Designing a nanobody against Methanofollis thioredoxin

The nanobody covers a patch of Methanofollis thioredoxin made mostly of loops, with a tryptophan, a nearby proline, stretches of accessible backbone and several charged side chains. Every structure and binding outcome described here is a computational prediction, not a measurement.

Target sequence: MDEDLELIRQRKQEALAARIAALRQGVIRVNDLNFTNMIQEHPLLVVDFSAEWCGPCRHLAPVFEGLAAELAGTVSFATCDIDESRGTASSFDIEVVPTIVFFSHGRAVGRLTGAVSGDVLRAHVRKVFELSE

Starting nanobody: EVQLQASGGGFVQPGGSLRLSCAASGATFGTNTMGWFRQAPGKEREFVSAIDLGEPTIHYYADSVKGRFTISRDNSKNTVYLQMNSLRAEDTATYYCAWIDEDDYGRSRRYWGQGTQVTVSS

Modelled complex:
């Protein structure tokens, strides 16, 4: 009885710690070296292609981070700087920033451009990935 | 449509200096950004520097050029400048001026001009 309760408490504490660590990671950085691995390792991945010189990108960043925290464990969120990761940006024909590309099981399944609102981004994520509610 | 004319390239020894100019026409100046990119043979075009046309204290530099390059502007001439000091062989490239436009949907797009060649060789 007491040993069973202690094991249950320990498993719950470990699960909580893993959840907190995932929230601290928030948004993943992808680049030319890791991109292929990231789209394969994260079944549902949203990538924000951005640039340092892009004013609208700075406005999107907190919206993106907030949604990453909201959907942690279900959908992974990443950023890719088009000036640092020129090969990746070129392969997706990124002509404007911010451009958000949606990946499902390693395949691009949607695209959204511009500094959209959190409500617009949330709705698009749920629609593209066929998530409930 | 914006038209961009870059000039000021040339041959220089390592440690030397050059000043590039980029004149813009066909656009209404506002809070747009102008910048410099460069492309060495066989490599992709890379960011060098950018400056905000509405707030001139807002400027950006690639790490590889910080402390050596200075971007500036003269809005009365619709022109941006890139002062390149302490030039190195790896700075050899075609330098392109860019107009960075923001539309009503919060999308930033780069428009390119003709390049000017910079060659740093001992």
């Amino acid at each position: 009885m007491d040993e069973d309760l202690e094991l249950i408490r320990q498993r719950k504490q470990e699960a909580l710690a893993a959840r907190i660590a995932a929230l601290r990671q928030g948004v993943i950085r992808v680049n030319d070296l890791n991109f292929t691995n990231m789209i394969q390792e994260h079944p549902l991945l949203v990538v924000d292609f951005s640039a340092e010189w892009c004013g609208p990108c700075r406005h999107l960043a907190p919206v993106f981070e907030g949604l990453a925290a909201e959907l942690a464990g279900t959908v992974s969120f990443a950023t890719c700087d088009i000036d640092e990761s020129r090969g990746t940006a070129s392969s997706f024909d990124i002509e404007v920033v911010p451009t958000i590309v949606f990946f499902s099981h390693g395949r691009a399944v949607g695209r959204l451009t511009g500094a959209v609102s959190g409500d617009v981004l949330r709705a698009h994520v749920r629609k593209v990935f066929e998530l409930s509610e | 449509e914006v038209q961009l004319q870059a000039s000021g390239g040339g041959f220089v020894q390592p440690g030397g200096s050059l000043r590039l100019s980029c004149a813009a026409s066909g656009a209404t100046f506002g809070t747009n950004t102008m910048g410099w990119f460069r492309q060495a043979p066989g490599k992709e075009r890379e960011f060098v520097s950018a400056i905000d046309l509405g707030e001139p204290t807002i400027h950006y530099y690639a790490d590889s050029v910080k402390g050596r390059f200075t971007i500036s502007r003269d809005n009365s001439k619709n022109t941006v400048y890139l002062q390149m000091n302490s030039l190195r062989a790896e700075d050899t490239a075609t330098y392109y001026c860019a107009w960075i436009d923001e539309d009503d949907y919060g999308r930033s797009r780069r428009y390119w001009g003709q390049g000017t060649q910079v060659t740093v060789s001992s």

Residues are numbered sequentially along each chain, not by an antibody scheme. At the start, the nanobody's framework residues F37, F47 and Y60 join I100 and R110 of its CDR3 loop around target W53. CDR3 also pairs with the target's backbone, while nanobody E46 and R109 form salt bridges with target R86 and E95, respectively.

1. Q: What does I58T+Y105D do to the starting nanobody? A: It is predicted to strengthen binding, and both substitutions are kept. In CDR3, Y105 only grazes target G114 and A115, whereas D105 forms a backbone hydrogen bond with A115. Position 58 in CDR2 makes no lasting contact either way. The new bond may explain the gain, but neither substitution is tested alone.

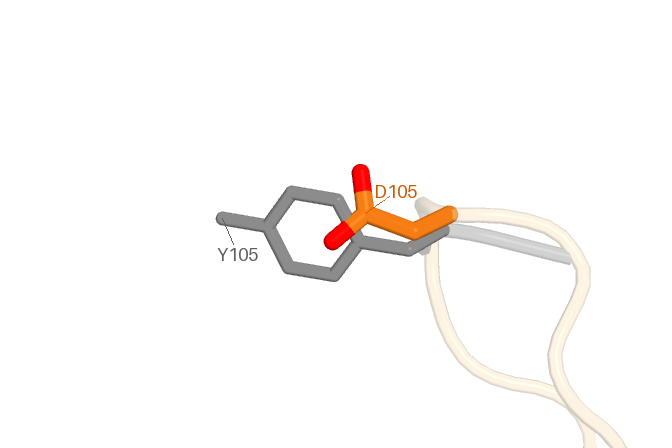
Y105D, with the old side chain gray and the new orange; target residues, blue in other close-ups, are too distant to appear. Each close-up shows one of several predicted models, with close polar atoms joined by dashes; only those that persist from model to model count as bonds in the text.

2. Q: How does E102Y+G106E, in CDR3, compare with the best design so far? A: It ranks far worse. Y102 still rests against target P56. E106 adds packing against target P56 and A115 and a hydrogen bond to target H59, but nanobody D105 loses its backbone bond. The larger side chains may distort the loop.

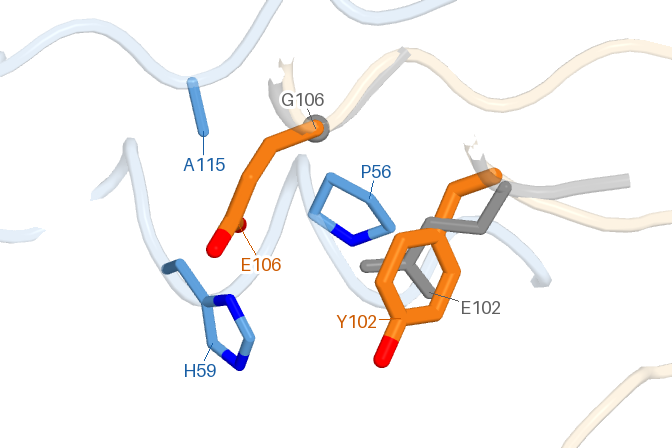
E102Y+G106E beside target P56, H59 and A115.

3. Q: What follows from I100G+S108I in CDR3? A: Binding is predicted to weaken greatly. I108 keeps the backbone bond to target V97 and reaches target C54 and P56, but G100 hardly meets target W53. Although nanobody T33 now touches that ring, framework contacts with target R86 and D83 disappear. Removing isoleucine's hydrophobic cover from the tryptophan is a plausible cost.

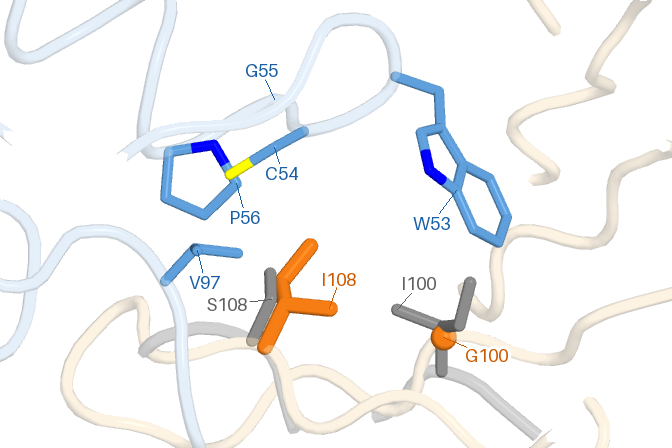
I100G+S108I with target W53, C54, P56 and V97.

4. Q: How does T33Q+A50P, spanning CDR1 and CDR2, fare? A: It is far inferior by the score. Position 33 still only brushes target W53, and P50 loses alanine's faint contact there. Nanobody S108 gains packing and E44 replaces E46 in the salt bridge to target R86, while F47 leaves target D83. Proline may strain the nanobody's backbone.

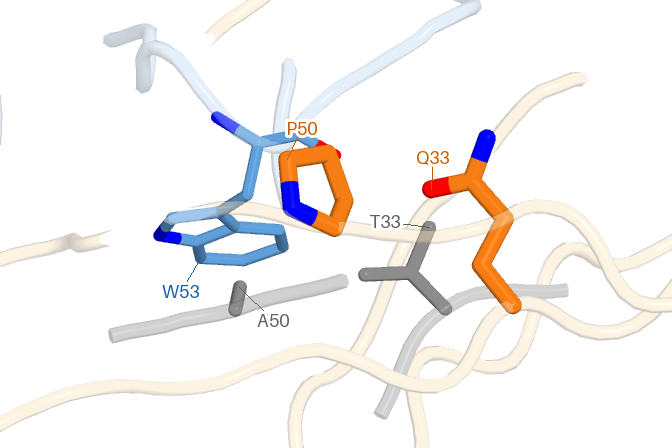
T33Q+A50P near target W53.

5. Q: What happens with S108G+R110F in CDR3? A: The pair is predicted to destabilize the complex severely. S108 normally bonds to the backbone of target V97, and R110 lies against target W53. The variant cannot be placed reliably, so its contacts offer no explanation.

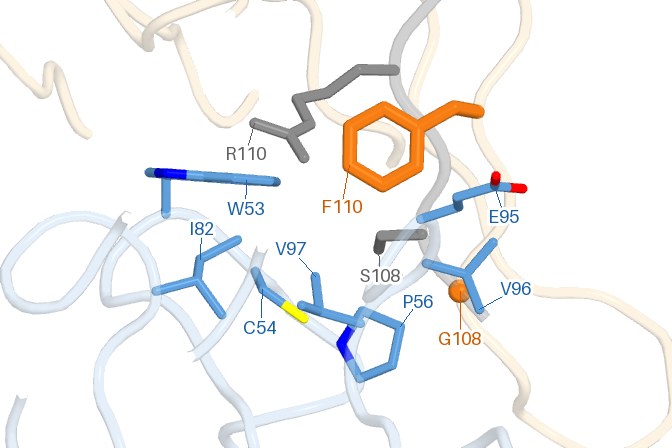
S108G+R110F with target W53, I82 and V97.

6. Q: Where does A50S+G106S rank? A: It ranks much worse. S106 retains the backbone bond to target A115 and adds packing there and on target P56, but S50 loses touch with target W53. Nanobody R110 gains a salt bridge to target D83, while E46 and Y60 lose target R86 and E52, respectively. Polar hydroxyls may suit these nonpolar neighbors poorly.

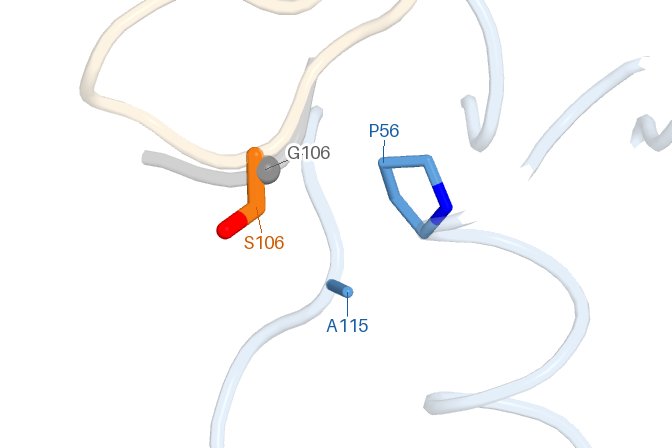
G106S beside target P56 and A115.

7. Q: What is the effect of A50P+S108T? A: It is predicted to weaken binding sharply. T108 adds packing against target W53, C54 and V97, yet P50 again makes no lasting contact. Nanobody R110 pairs with target D83 as the framework lets go of target D83 and R86. Both proline designs lose these framework contacts, though so does design 3.

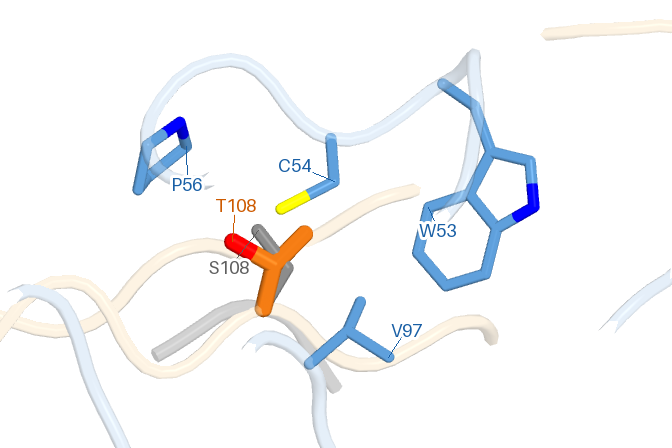
S108T among target W53, C54, P56 and V97.

8. Q: How does R107Q+R109K, in CDR3, compare? A: By the score, it is far inferior. Q107 preserves the hydrogen bond to target T113 but leaves target G114. K109 loses both the salt bridge to target E95 and the packing on target V96, and nanobody D105 loses its backbone bond. Lysine keeps the charge, so arginine's reach may matter.

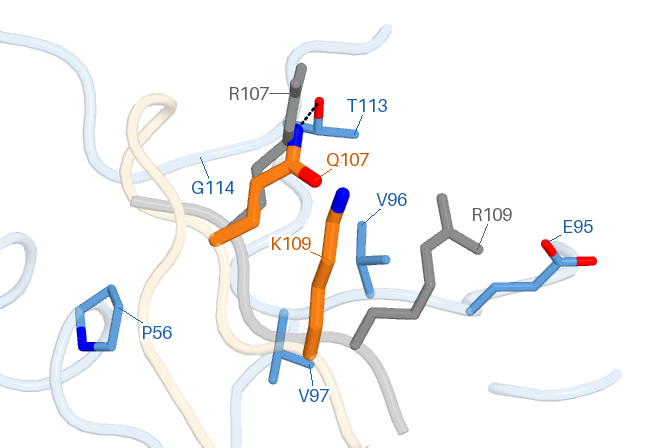
R107Q+R109K with target E95, V96, T113 and G114.

9. Q: What does S108I+R109Y do? A: It ranks far worse, and no dependable binding geometry emerges. Tyrosine cannot reproduce the salt bridge between nanobody R109 and target E95, which may contribute, as may the added bulk at 108.

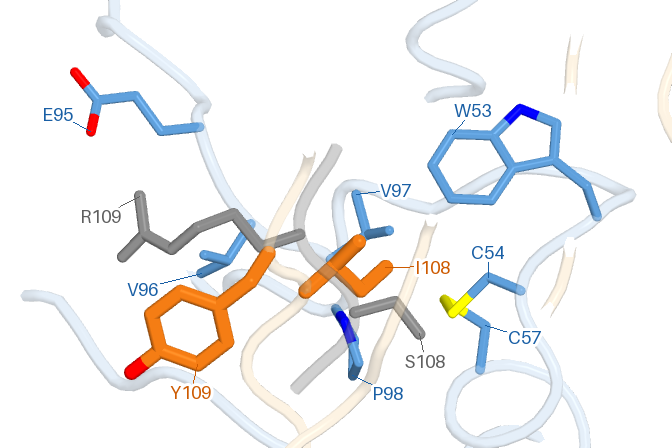
S108I+R109Y laid onto the earlier design's pose, with target W53, E95, V96 and V97.

10. Q: How does the complex respond to G106V+R107L? A: Strong destabilization is predicted, and the nanobody's placement becomes uncertain. The original residues hydrogen-bond to target A115 and T113. Branched valine may restrict the loop, and leucine lacks arginine's polar tip, but neither explanation is isolated.

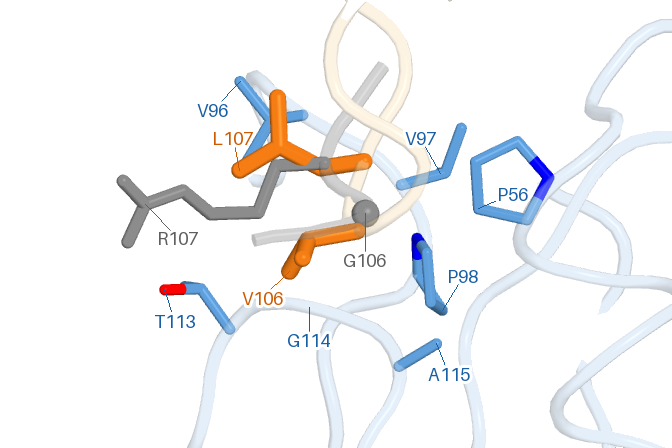
G106V+R107L with target P56, T113, G114 and A115.

11. Q: What comes of A50I+R109F? A: The design is much inferior by the score and has no trustworthy docking position. Isoleucine might crowd target W53, which alanine only skims, while phenylalanine removes the charge that pairs with target E95.

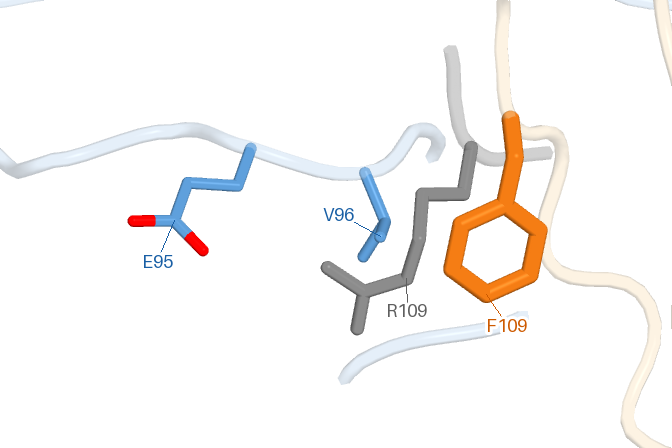
R109F near target E95 and V96.

12. Q: How does I100R+E102Q fare? A: A large weakening of binding is predicted. I100 and E102 sit against target W53 and P56, but their replacements cannot be located with confidence. Putting a charge into the hydrophobic packing around the tryptophan may be costly.

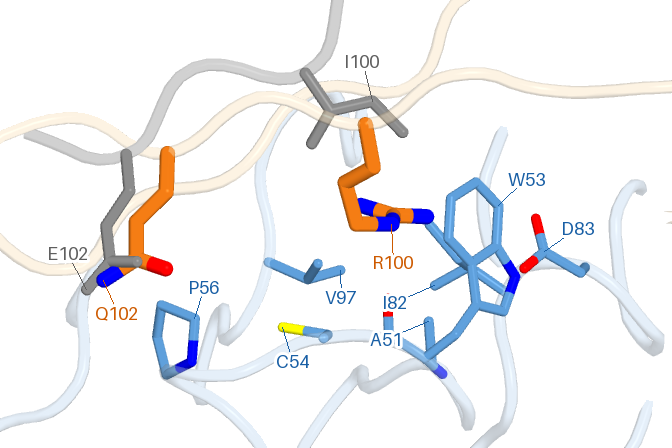
I100R+E102Q with target W53, P56 and D83.

13. Q: What happens with G106A+S108V? A: The pair is predicted to stabilize the complex and joins I58T+Y105D in the best design so far. Both positions keep their backbone bonds. A106 adds packing against target P56 and A115, and V108 against target W53, C54, P56 and V97. Small nonpolar groups appear to fill the space well, together outweighing the lost hydrogen bonds from nanobody D105 and R107 to target A115 and T113.

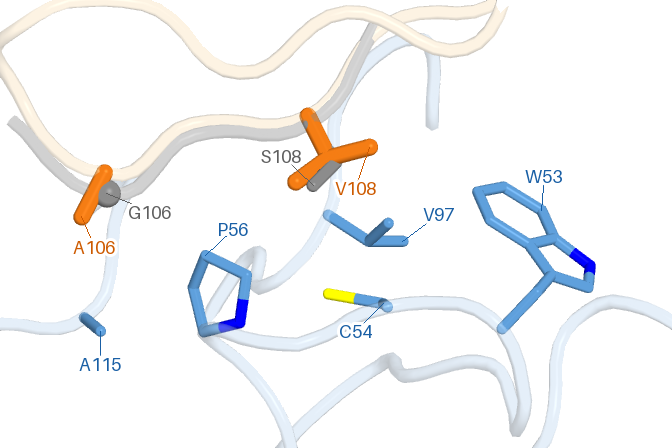
G106A+S108V among target W53, C54, P56, V97 and A115.

14. Q: Where does A50K+R110Y stand against this updated design? A: It ranks far worse. K50 bonds to the backbone of target W53, and Y110 adds packing on target I82 and a hydrogen bond to target D83. However, K50 approaches the like charge of target R58, and framework contacts with target R86 and D83 vanish. Repulsion and these losses may outweigh the gains.

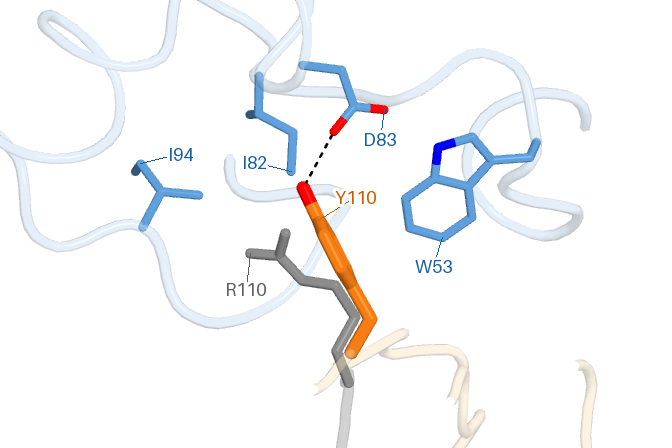
R110Y with target W53, I82, D83 and I94.

15. Q: What is the effect of R107S+R110K? A: It is predicted to destabilize the complex greatly, leaving no reliable arrangement to inspect. Shorter side chains may fail to replace the packing of R107 on target T113 and G114, and of R110 on target W53.

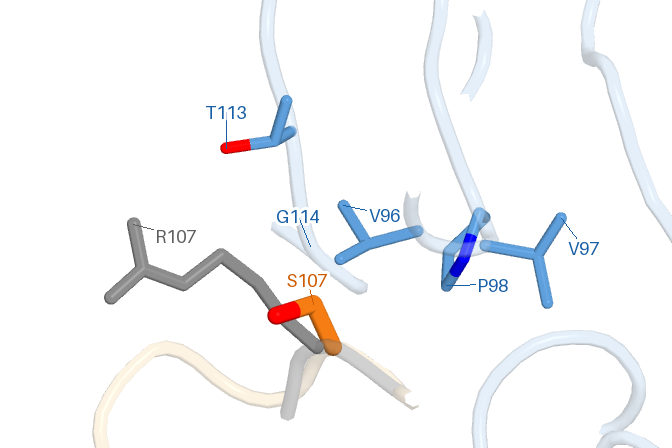
R107S near target V96, T113 and G114.

16. Q: How does I100T+R110H compare? A: It is far inferior by the score, and its binding mode is unresolved. Both original residues lean on target W53, so a smaller, more polar threonine and a shorter histidine may leave that ring poorly covered.

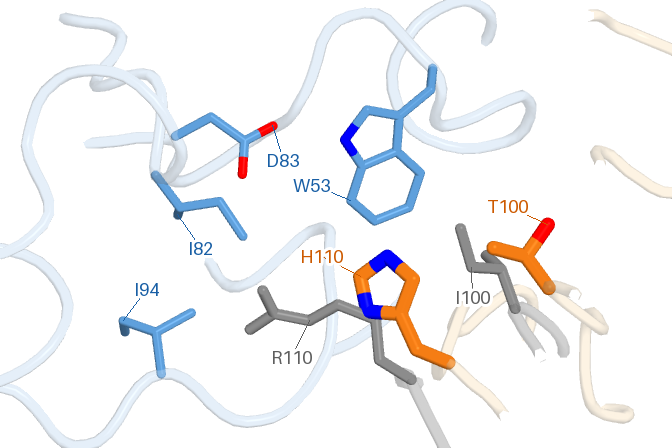
I100T+R110H with target W53, I82 and D83.

17. Q: What follows from E102H+R107Y? A: Binding is predicted to weaken substantially. H102 loses target P56, while Y107 keeps target G114 but trades T113 for V96. Nanobody A106 also loses its packing, and V108 no longer packs against target V97, suggesting a shift along the loop.

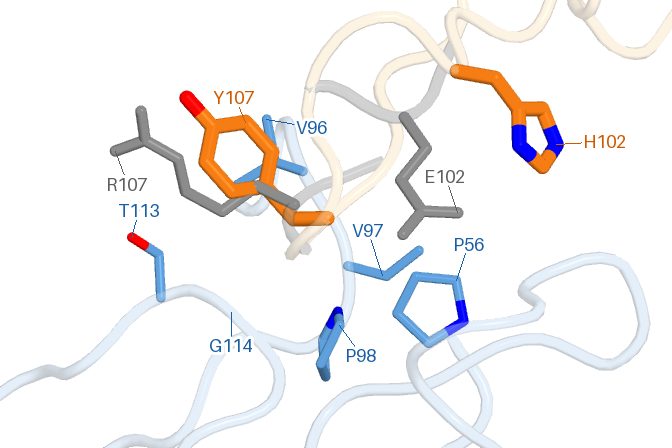
E102H+R107Y with target P56, V96, T113 and G114.

18. Q: What does R107Y+V108I do? A: It ranks much worse, with no convincing placement on the target. V108 already meets four target residues, so one more carbon may overfill the site. Tyrosine could also be responsible, since it replaces an arginine lying against target T113 and G114.

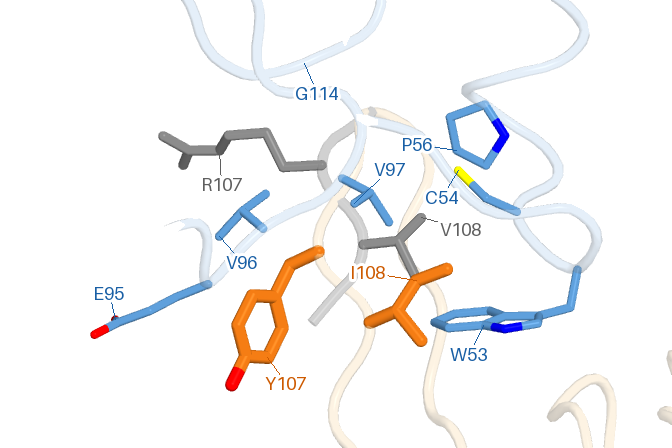
R107Y+V108I with target W53, P56, V97 and G114.

The best design overall is design 13, which carries I58T+Y105D+G106A+S108V. It ranks far better than the start, and its interface is predicted with confidence.

Final nanobody: EVQLQASGGGFVQPGGSLRLSCAASGATFGTNTMGWFRQAPGKEREFVSAIDLGEPTTHYYADSVKGRFTISRDNSKNTVYLQMNSLRAEDTATYYCAWIDEDDDARVRRYWGQGTQVTVSS

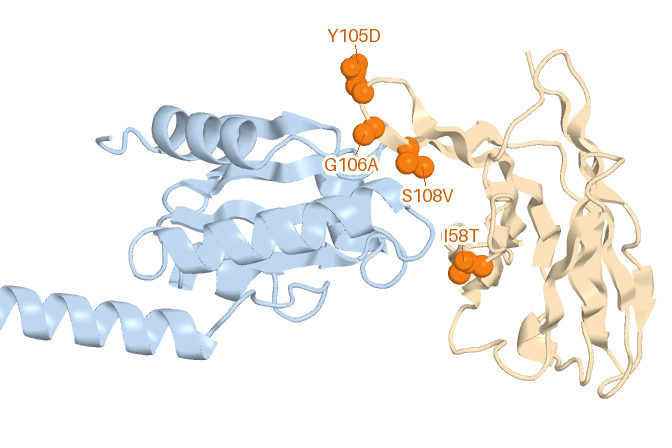
The whole final complex, with the target pale blue, the nanobody pale orange and side chains that differ from the start as orange spheres.

The predictions favor a binder that surrounds target W53 with aromatic F37, F47 and Y60, aliphatic A50, I100 and V108, and the long side chain of R110. They also favor compact nonpolar residues where CDR3 bonds to the backbone of target A115 and V97: alanine at 106 together with valine at 108, both of which join nanobody E102 against target P56. Around this core, the favored design keeps R107 against target T113 and G114, and salt bridges from R109 and E46 to target E95 and R86.

Because substitutions come in pairs, individual blame remains uncertain. Still, the predictions disfavor designs that replace nanobody A50, I100, E102 or the three interface arginines, put anything larger than alanine at 106, or use glycine, threonine or isoleucine at 108. Extra local contacts are often not enough when framework contacts or backbone bonds are lost elsewhere.